Designing a minibinder against a Phocaeicola LytTR-type domain

A phenylalanine at the end of a target helix stood at the heart of this site, with both helices of a 74-residue minibinder resting against it. The target was an HTH LytTR-type domain-containing protein from Phocaeicola. All structures and binding effects here were computed from modelled interfaces, and none was measured.

Target sequence: MRITLSDQKFLPLFDTIIETHLMNTFNVMPNYLTVSNNTILVRVLDTGIVYISSDGSYTTMKLINGEEYTFSFNLSAFEKIIEQQLKDHASIFIRVGRSLVINSNFIYVININKQELILADTKTSAKFILHVSKEALKVLKSLVEKSII

Starting binder: SPEEELLSKMIERVQAVLRLLSASEAEAERKRKETGSRYFKALYAQLERNIRASKKYFRGVLRALEAMYEEARQ

This is the structural model for those sequences.
Amino acid sequence: MRITLSDQKFLPLFDTIIETHLMNTFNVMPNYLTVSNNTILVRVLDTGIVYISSDGSYTTMKLINGEEYTFSFNLSAFEKIIEQQLKDHASIFIRVGRSLVINSNFIYVININKQELILADTKTSAKFILHVSKEALKVLKSLVEKSII
Amino acid sequence: SPEEELLSKMIERVQAVLRLLSASEAEAERKRKETGSRYFKALYAQLERNIRASKKYFRGVLRALEAMYEEARQ
Repeated sequence: MRITLSDQKFLPLFDTIIETHLMNTFNVMPNYLTVSNNTILVRVLDTGIVYISSDGSYTTMKLINGEEYTFSFNLSAFEKIIEQQLKDHASIFIRVGRSLVINSNFIYVININKQELILADTKTSAKFILHVSKEALKVLKSLVEKSII
Repeated sequence: SPEEELLSKMIERVQAVLRLLSASEAEAERKRKETGSRYFKALYAQLERNIRASKKYFRGVLRALEAMYEEARQ
């Protein structure tokens, strides 16, 4: 397409592009996850979820306030719910081994020798100590060191 | 020249945007640190991330405009 507009008309277009970008920059929405069964519905911010663990039959979601909610679907189904509802924001949740999904924003200490993963919110002093295999911790430590997560 | 004048006006606009974004980032940080609400802490943290990404974008635009302006002066 050939441009026949004067240079004076270009500035209003440039101003419009800037304004649109700024509107997108300041449009901030909370990202809620909704999980339910026949008797309970939990609606929680993604930033309020610390980890999700499975015992093979049941899956438990652990919140930053210490509360837990348990559902009868498996960890893979929980991961699918996270991906479907949180979309791009789902990337903060990382699978660790067969039984654990963590919120990577809470990674505080990875201690391979102790087989310990400490998840913490430094502002509230809440800490969650998880036992994780050395192999899974080596992978997780590498991901953090490479700024992948 | 007309090209130089246009580029200078565009540079001024981007510089003003970057000043606005820096002030907005500082305000969001202050609010995040002052609030006792986990909800608003998360909201302000996301806003700070958005502003930082926007500043990176506009710094790139500014560098390109400044290069074009310098070339037009010669």

That phenylalanine was the target's F26. Binder helix 1 ran along target F10, L11, F14, I18 and L22 to reach it, while helix 2 covered target H21, T25, F26 and V28. Each variant was made from the best design so far, the working design, and compared with it.

1. R38G+R49K was predicted to strengthen binding and became the working design. Neither arginine had held a steady contact. Now the G38 backbone hydrogen-bonded to target D121, and K49 to target S91 and the D88 backbone. The pose shifted, adding hydrogen bonds from the binder's G36 backbone to target T122. Either mutation could have driven the gain.

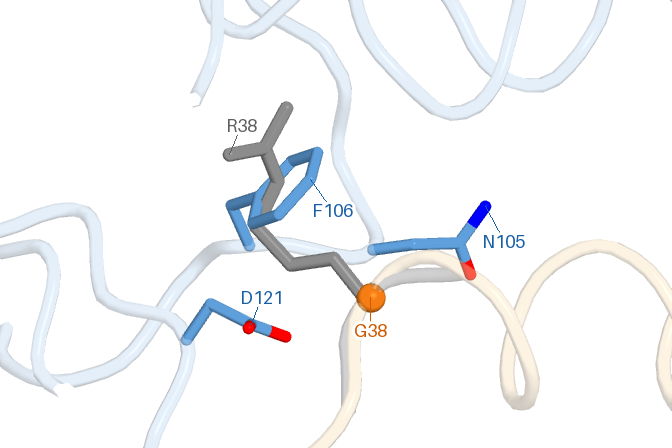
R38G near target N105, F106 and D121, with the old binder laid onto the new pose, the old side chain gray, the new one orange and target residues blue. These views use one predicted model apiece and draw its polar contacts as dashes; some don't hold up in repeat predictions, and the text doesn't count them.

2. V14G+K49E was expected to be a weaker binder and was dropped. Glycine gave up nearly all of the valine's packing on target F14. Glutamate, which cannot donate hydrogen bonds as lysine does, lost the links to target D88 and S91. Both losses plausibly mattered.

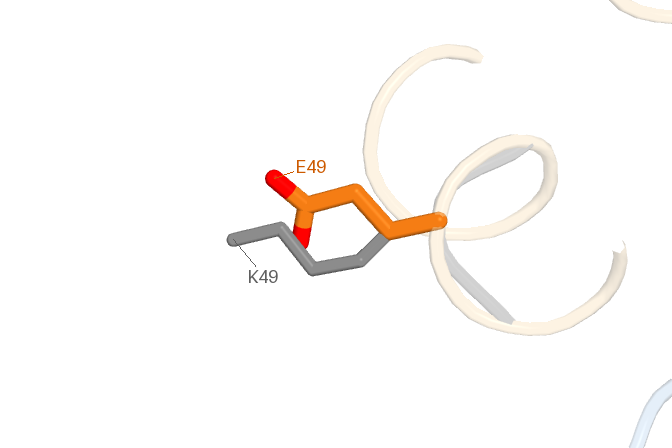
K49E, with the old binder laid onto the new pose and no target residue close enough to draw.

3. L20Q+K41P was predicted to bind more weakly and was set aside. L20 had only grazed target L22, whereas K41 had packed against target N105; neither replacement kept a steady contact. Proline may also have distorted the start of helix 2, since the nearby backbone pairing of binder G36 with target T122 disappeared.

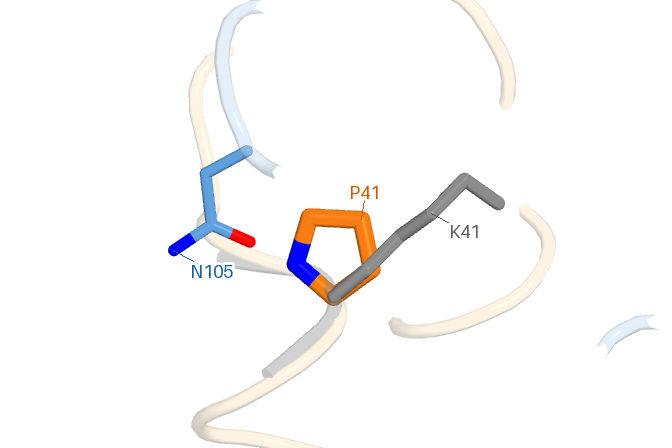
K41P beside target N105, with the old binder laid onto the new pose.

4. V14I+L21K was predicted to be very damaging and was discarded. V14 had rested on target F14, and L21 on target L22 and F26, but the variant could not be placed reliably. A charge among those nonpolar side chains seemed the likelier cause, although isoleucine might have added crowding.

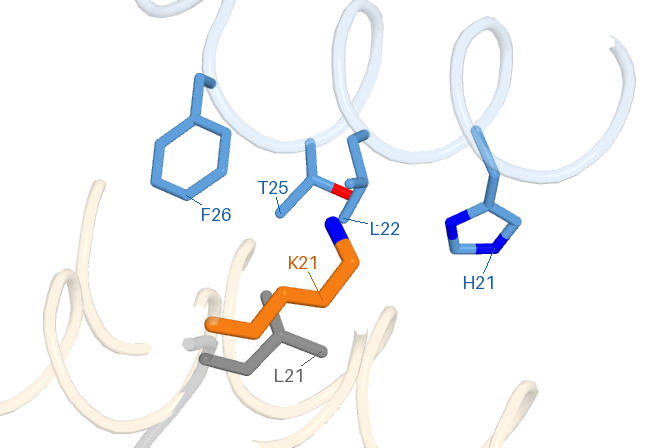
L21K laid onto the earlier pose, near target H21, L22, T25 and F26.

5. L47Y was expected to be a far weaker binder and was not kept. Leucine had packed against target F26 and V28; with tyrosine, no dependable binding arrangement emerged. This lone mutation suggested that the space was ill suited to a rigid, bulky ring.

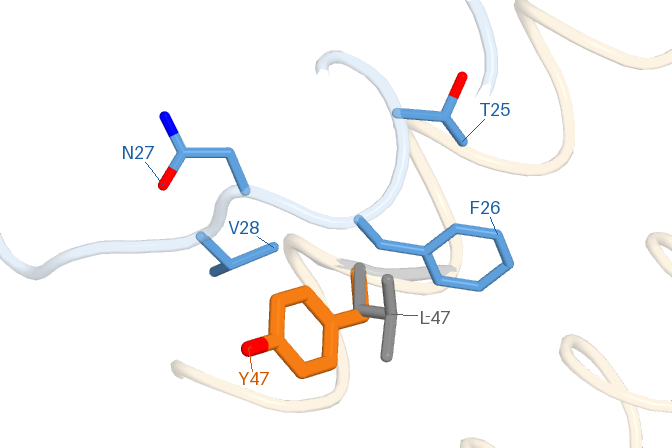
L47Y laid onto the earlier pose, near target T25, F26 and V28.

6. V14Y+G38I was predicted to weaken binding greatly and was abandoned. Both mutations added bulk, one against target F14 and the other where the glycine backbone had bonded to target D121. Either could have clashed, but the modelled complex was too uncertain to tell.

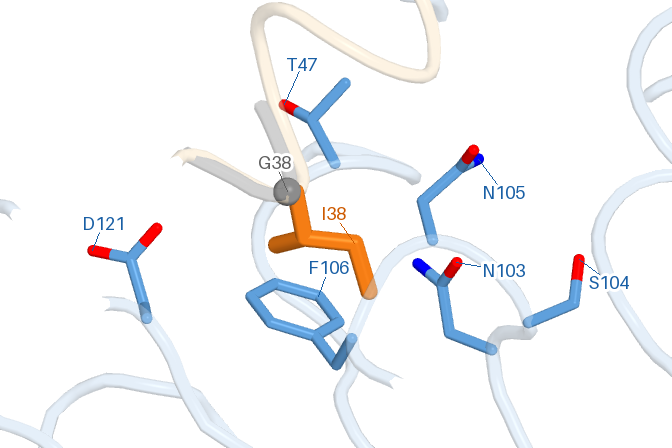
G38I laid onto the earlier pose, near target N105, F106 and D121.

7. L43I was predicted to be tolerated, with no clear gain, so the working design stayed. Isoleucine kept the leucine's packing on target V28 and P30 but lost M29, while binder V17 picked up target L22. Either nonpolar shape apparently served.

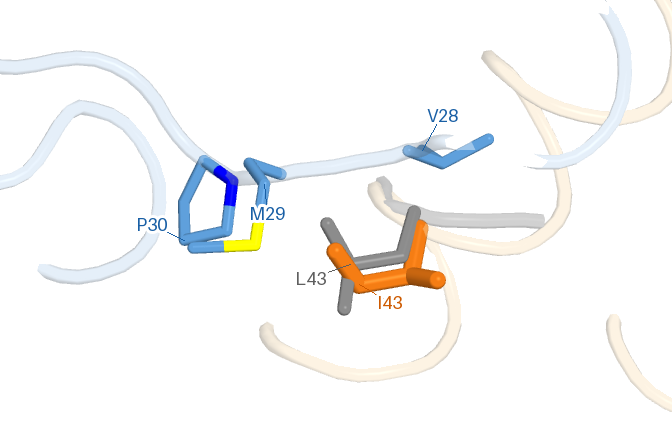
L43I beside target V28, M29 and P30.

8. L6H+L47W was predicted to bind much more weakly and went no further. L6 had lain against target D7 and L11, and L47 against target F26 and V28; the variant had no convincing pose. Tryptophan echoed the earlier tyrosine, though the more polar histidine may have contributed.

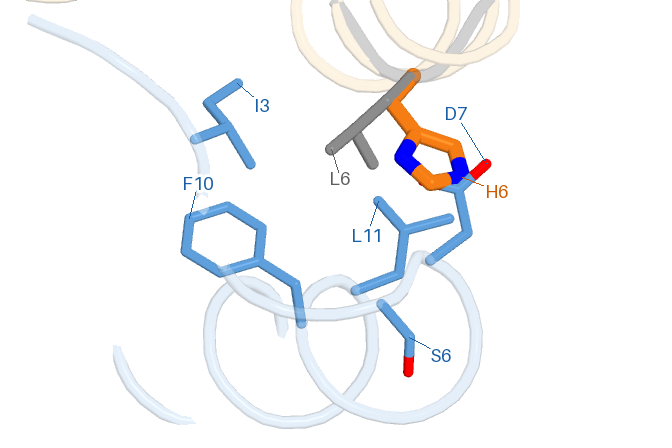
L6H laid onto the earlier pose, near target D7, F10 and L11.

9. Q46L+L47M was expected to be a much stronger binder and became the working design. Q46 had touched target V28 and hydrogen-bonded to H89; leucine instead packed on target H89 and I92. M47 retained target F26 and V28, perhaps because a flexible chain could fit where rings had not. Binder A42 also gained target T47 and I92. The improved nonpolar fit was a plausible explanation, but neither mutation was tested alone.

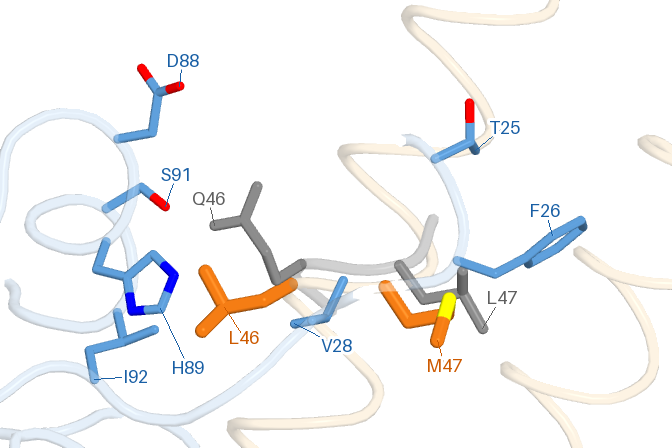
Q46L+L47M among target F26, V28, H89 and I92.

10. E3N+G36Q was predicted to be severely damaging and was rejected. Position 3 made no steady contact either way, and Q36 kept the backbone hydrogen bonds to target T122 while adding packing there. The contacts hardly explained so large a drop, although binder Y39, A42 and L43 lost some packing. The loop may have needed glycine's conformational freedom.

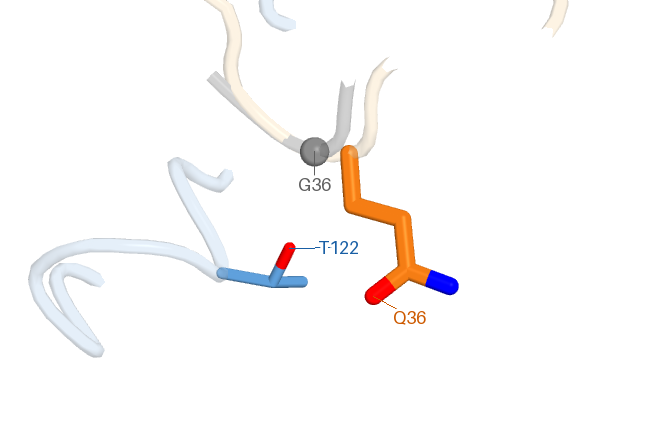
G36Q beside target T122.

11. G38S+L46E was predicted to weaken binding sharply and was dropped. No trustworthy pose remained. Glutamate brought a charge where leucine had packed on target H89 and I92, while serine may have crowded the backbone's approach to target D121.

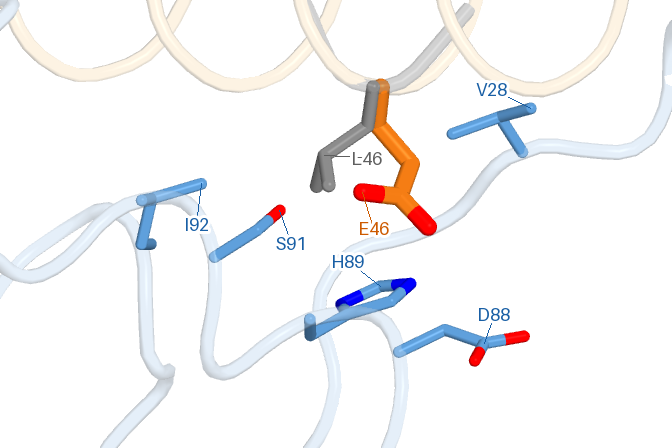
L46E laid onto the earlier pose, near target D88, H89 and I92.

12. A45Y was predicted to be advantageous and was carried forward as the working design. Alanine had merely brushed target N105, whereas tyrosine reached target S91 and I92. The gain belonged to this one mutation, probably because its ring covered surface that a methyl group could not.

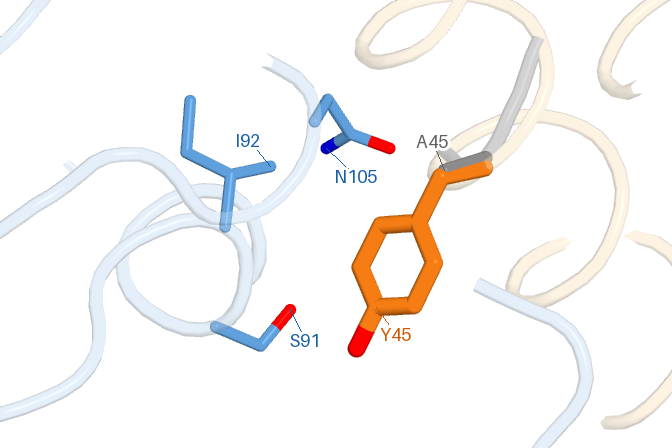
A45Y near target S91, I92 and N105.

13. E3R+L6F was predicted to leave binding about the same and was not adopted. Position 3 again found no steady partner. L6 had packed on target L5 and L11, and phenylalanine lay on target D7, F10 and L11, apparently an even trade.

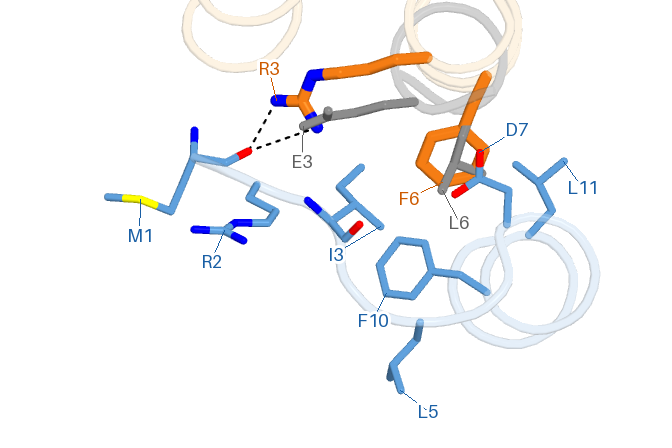
E3R+L6F near target L5, D7, F10 and L11.

14. K41S+F58R was expected to be a far weaker binder and was discarded. K41 had touched target N105, and F58 had packed on target I18 and H21; the variant could not be positioned with confidence. Replacing that ring with a charge was a likely cost, though serine could have shared the blame.

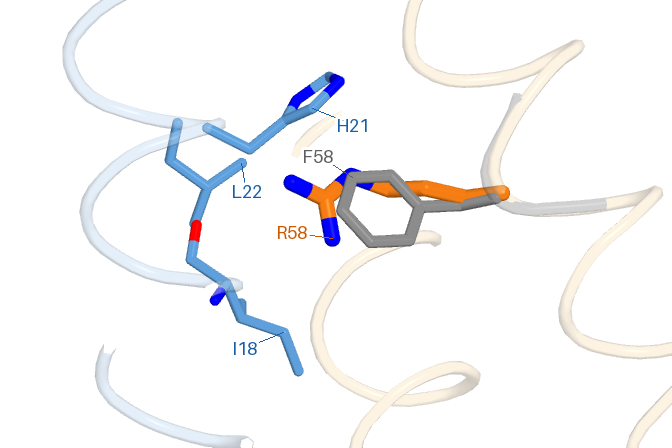
F58R laid onto the earlier pose, near target I18, H21 and L22.

15. V17A+R32F was predicted to bind far more weakly and was set aside. Valine had packed on target I18, while alanine touched target L22 instead. R32 had scarcely reached target N105, and phenylalanine found no steady partner. Poorer filling beside I18 may have mattered, but these modest changes did not fully account for the drop.

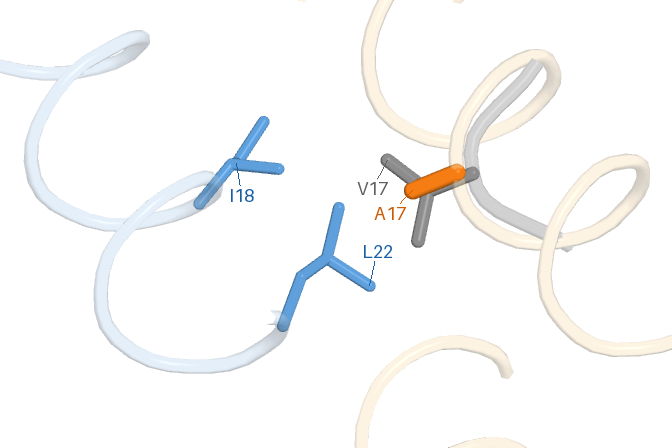
V17A near target I18 and L22, with the old binder laid onto the new pose.

16. E3W+S37Y was predicted to be about neutral, and the working design stood. W3 only skimmed target M1. S37 had hydrogen-bonded to target D121 and touched K123; tyrosine spread over target F106, Y108 and A120 through T122. Its backbone took over the bonds to T122 from binder G36, so the new contacts may largely have replaced old ones.

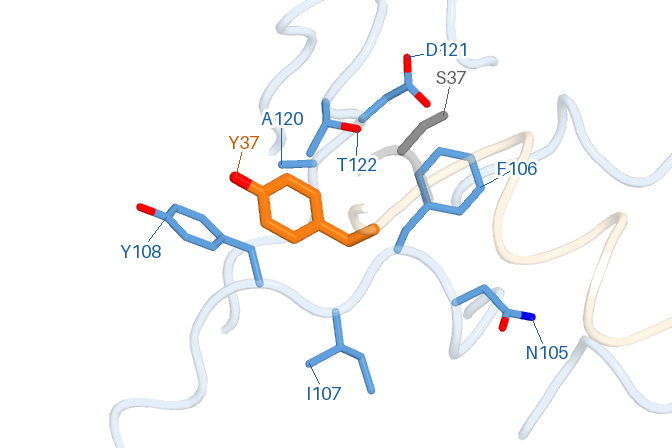
S37Y near target F106, Y108, D121 and T122, with the old binder laid onto the new pose.

The best design was variant 12, carrying R38G+A45Y+Q46L+L47M+R49K. It had a confidently modelled interface and was predicted to bind far more tightly than the starting binder.

Final binder: SPEEELLSKMIERVQAVLRLLSASEAEAERKRKETGSGYFKALYYLMEKNIRASKKYFRGVLRALEAMYEEARQ

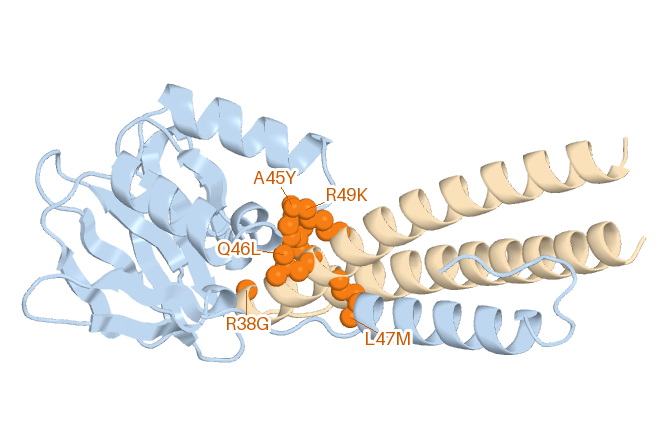
The final complex, with the target pale blue, the binder pale orange and side chains that differ from the start as orange spheres.

The predictions favored a nonpolar core, with binder V14, V17, L21 and F58 covering target F14, I18, L22 and F26, and a flexible M47 against target F26 and V28. Beside it, they favored binder Y45 and L46 on target I92, a hydrogen-bond donor such as K49 facing target D88 and S91, and glycines at binder positions 36 and 38 near target D121 and T122. Binder positions 6, 37 and 43 allowed some variation. Most of these preferences were inferred from paired mutations and so remained tentative. The predictions argued against aromatic rings at binder position 47, charges at 21, 46 or 58, an acid at 49, proline at 41, and shrinking the side chains at 14 or 17.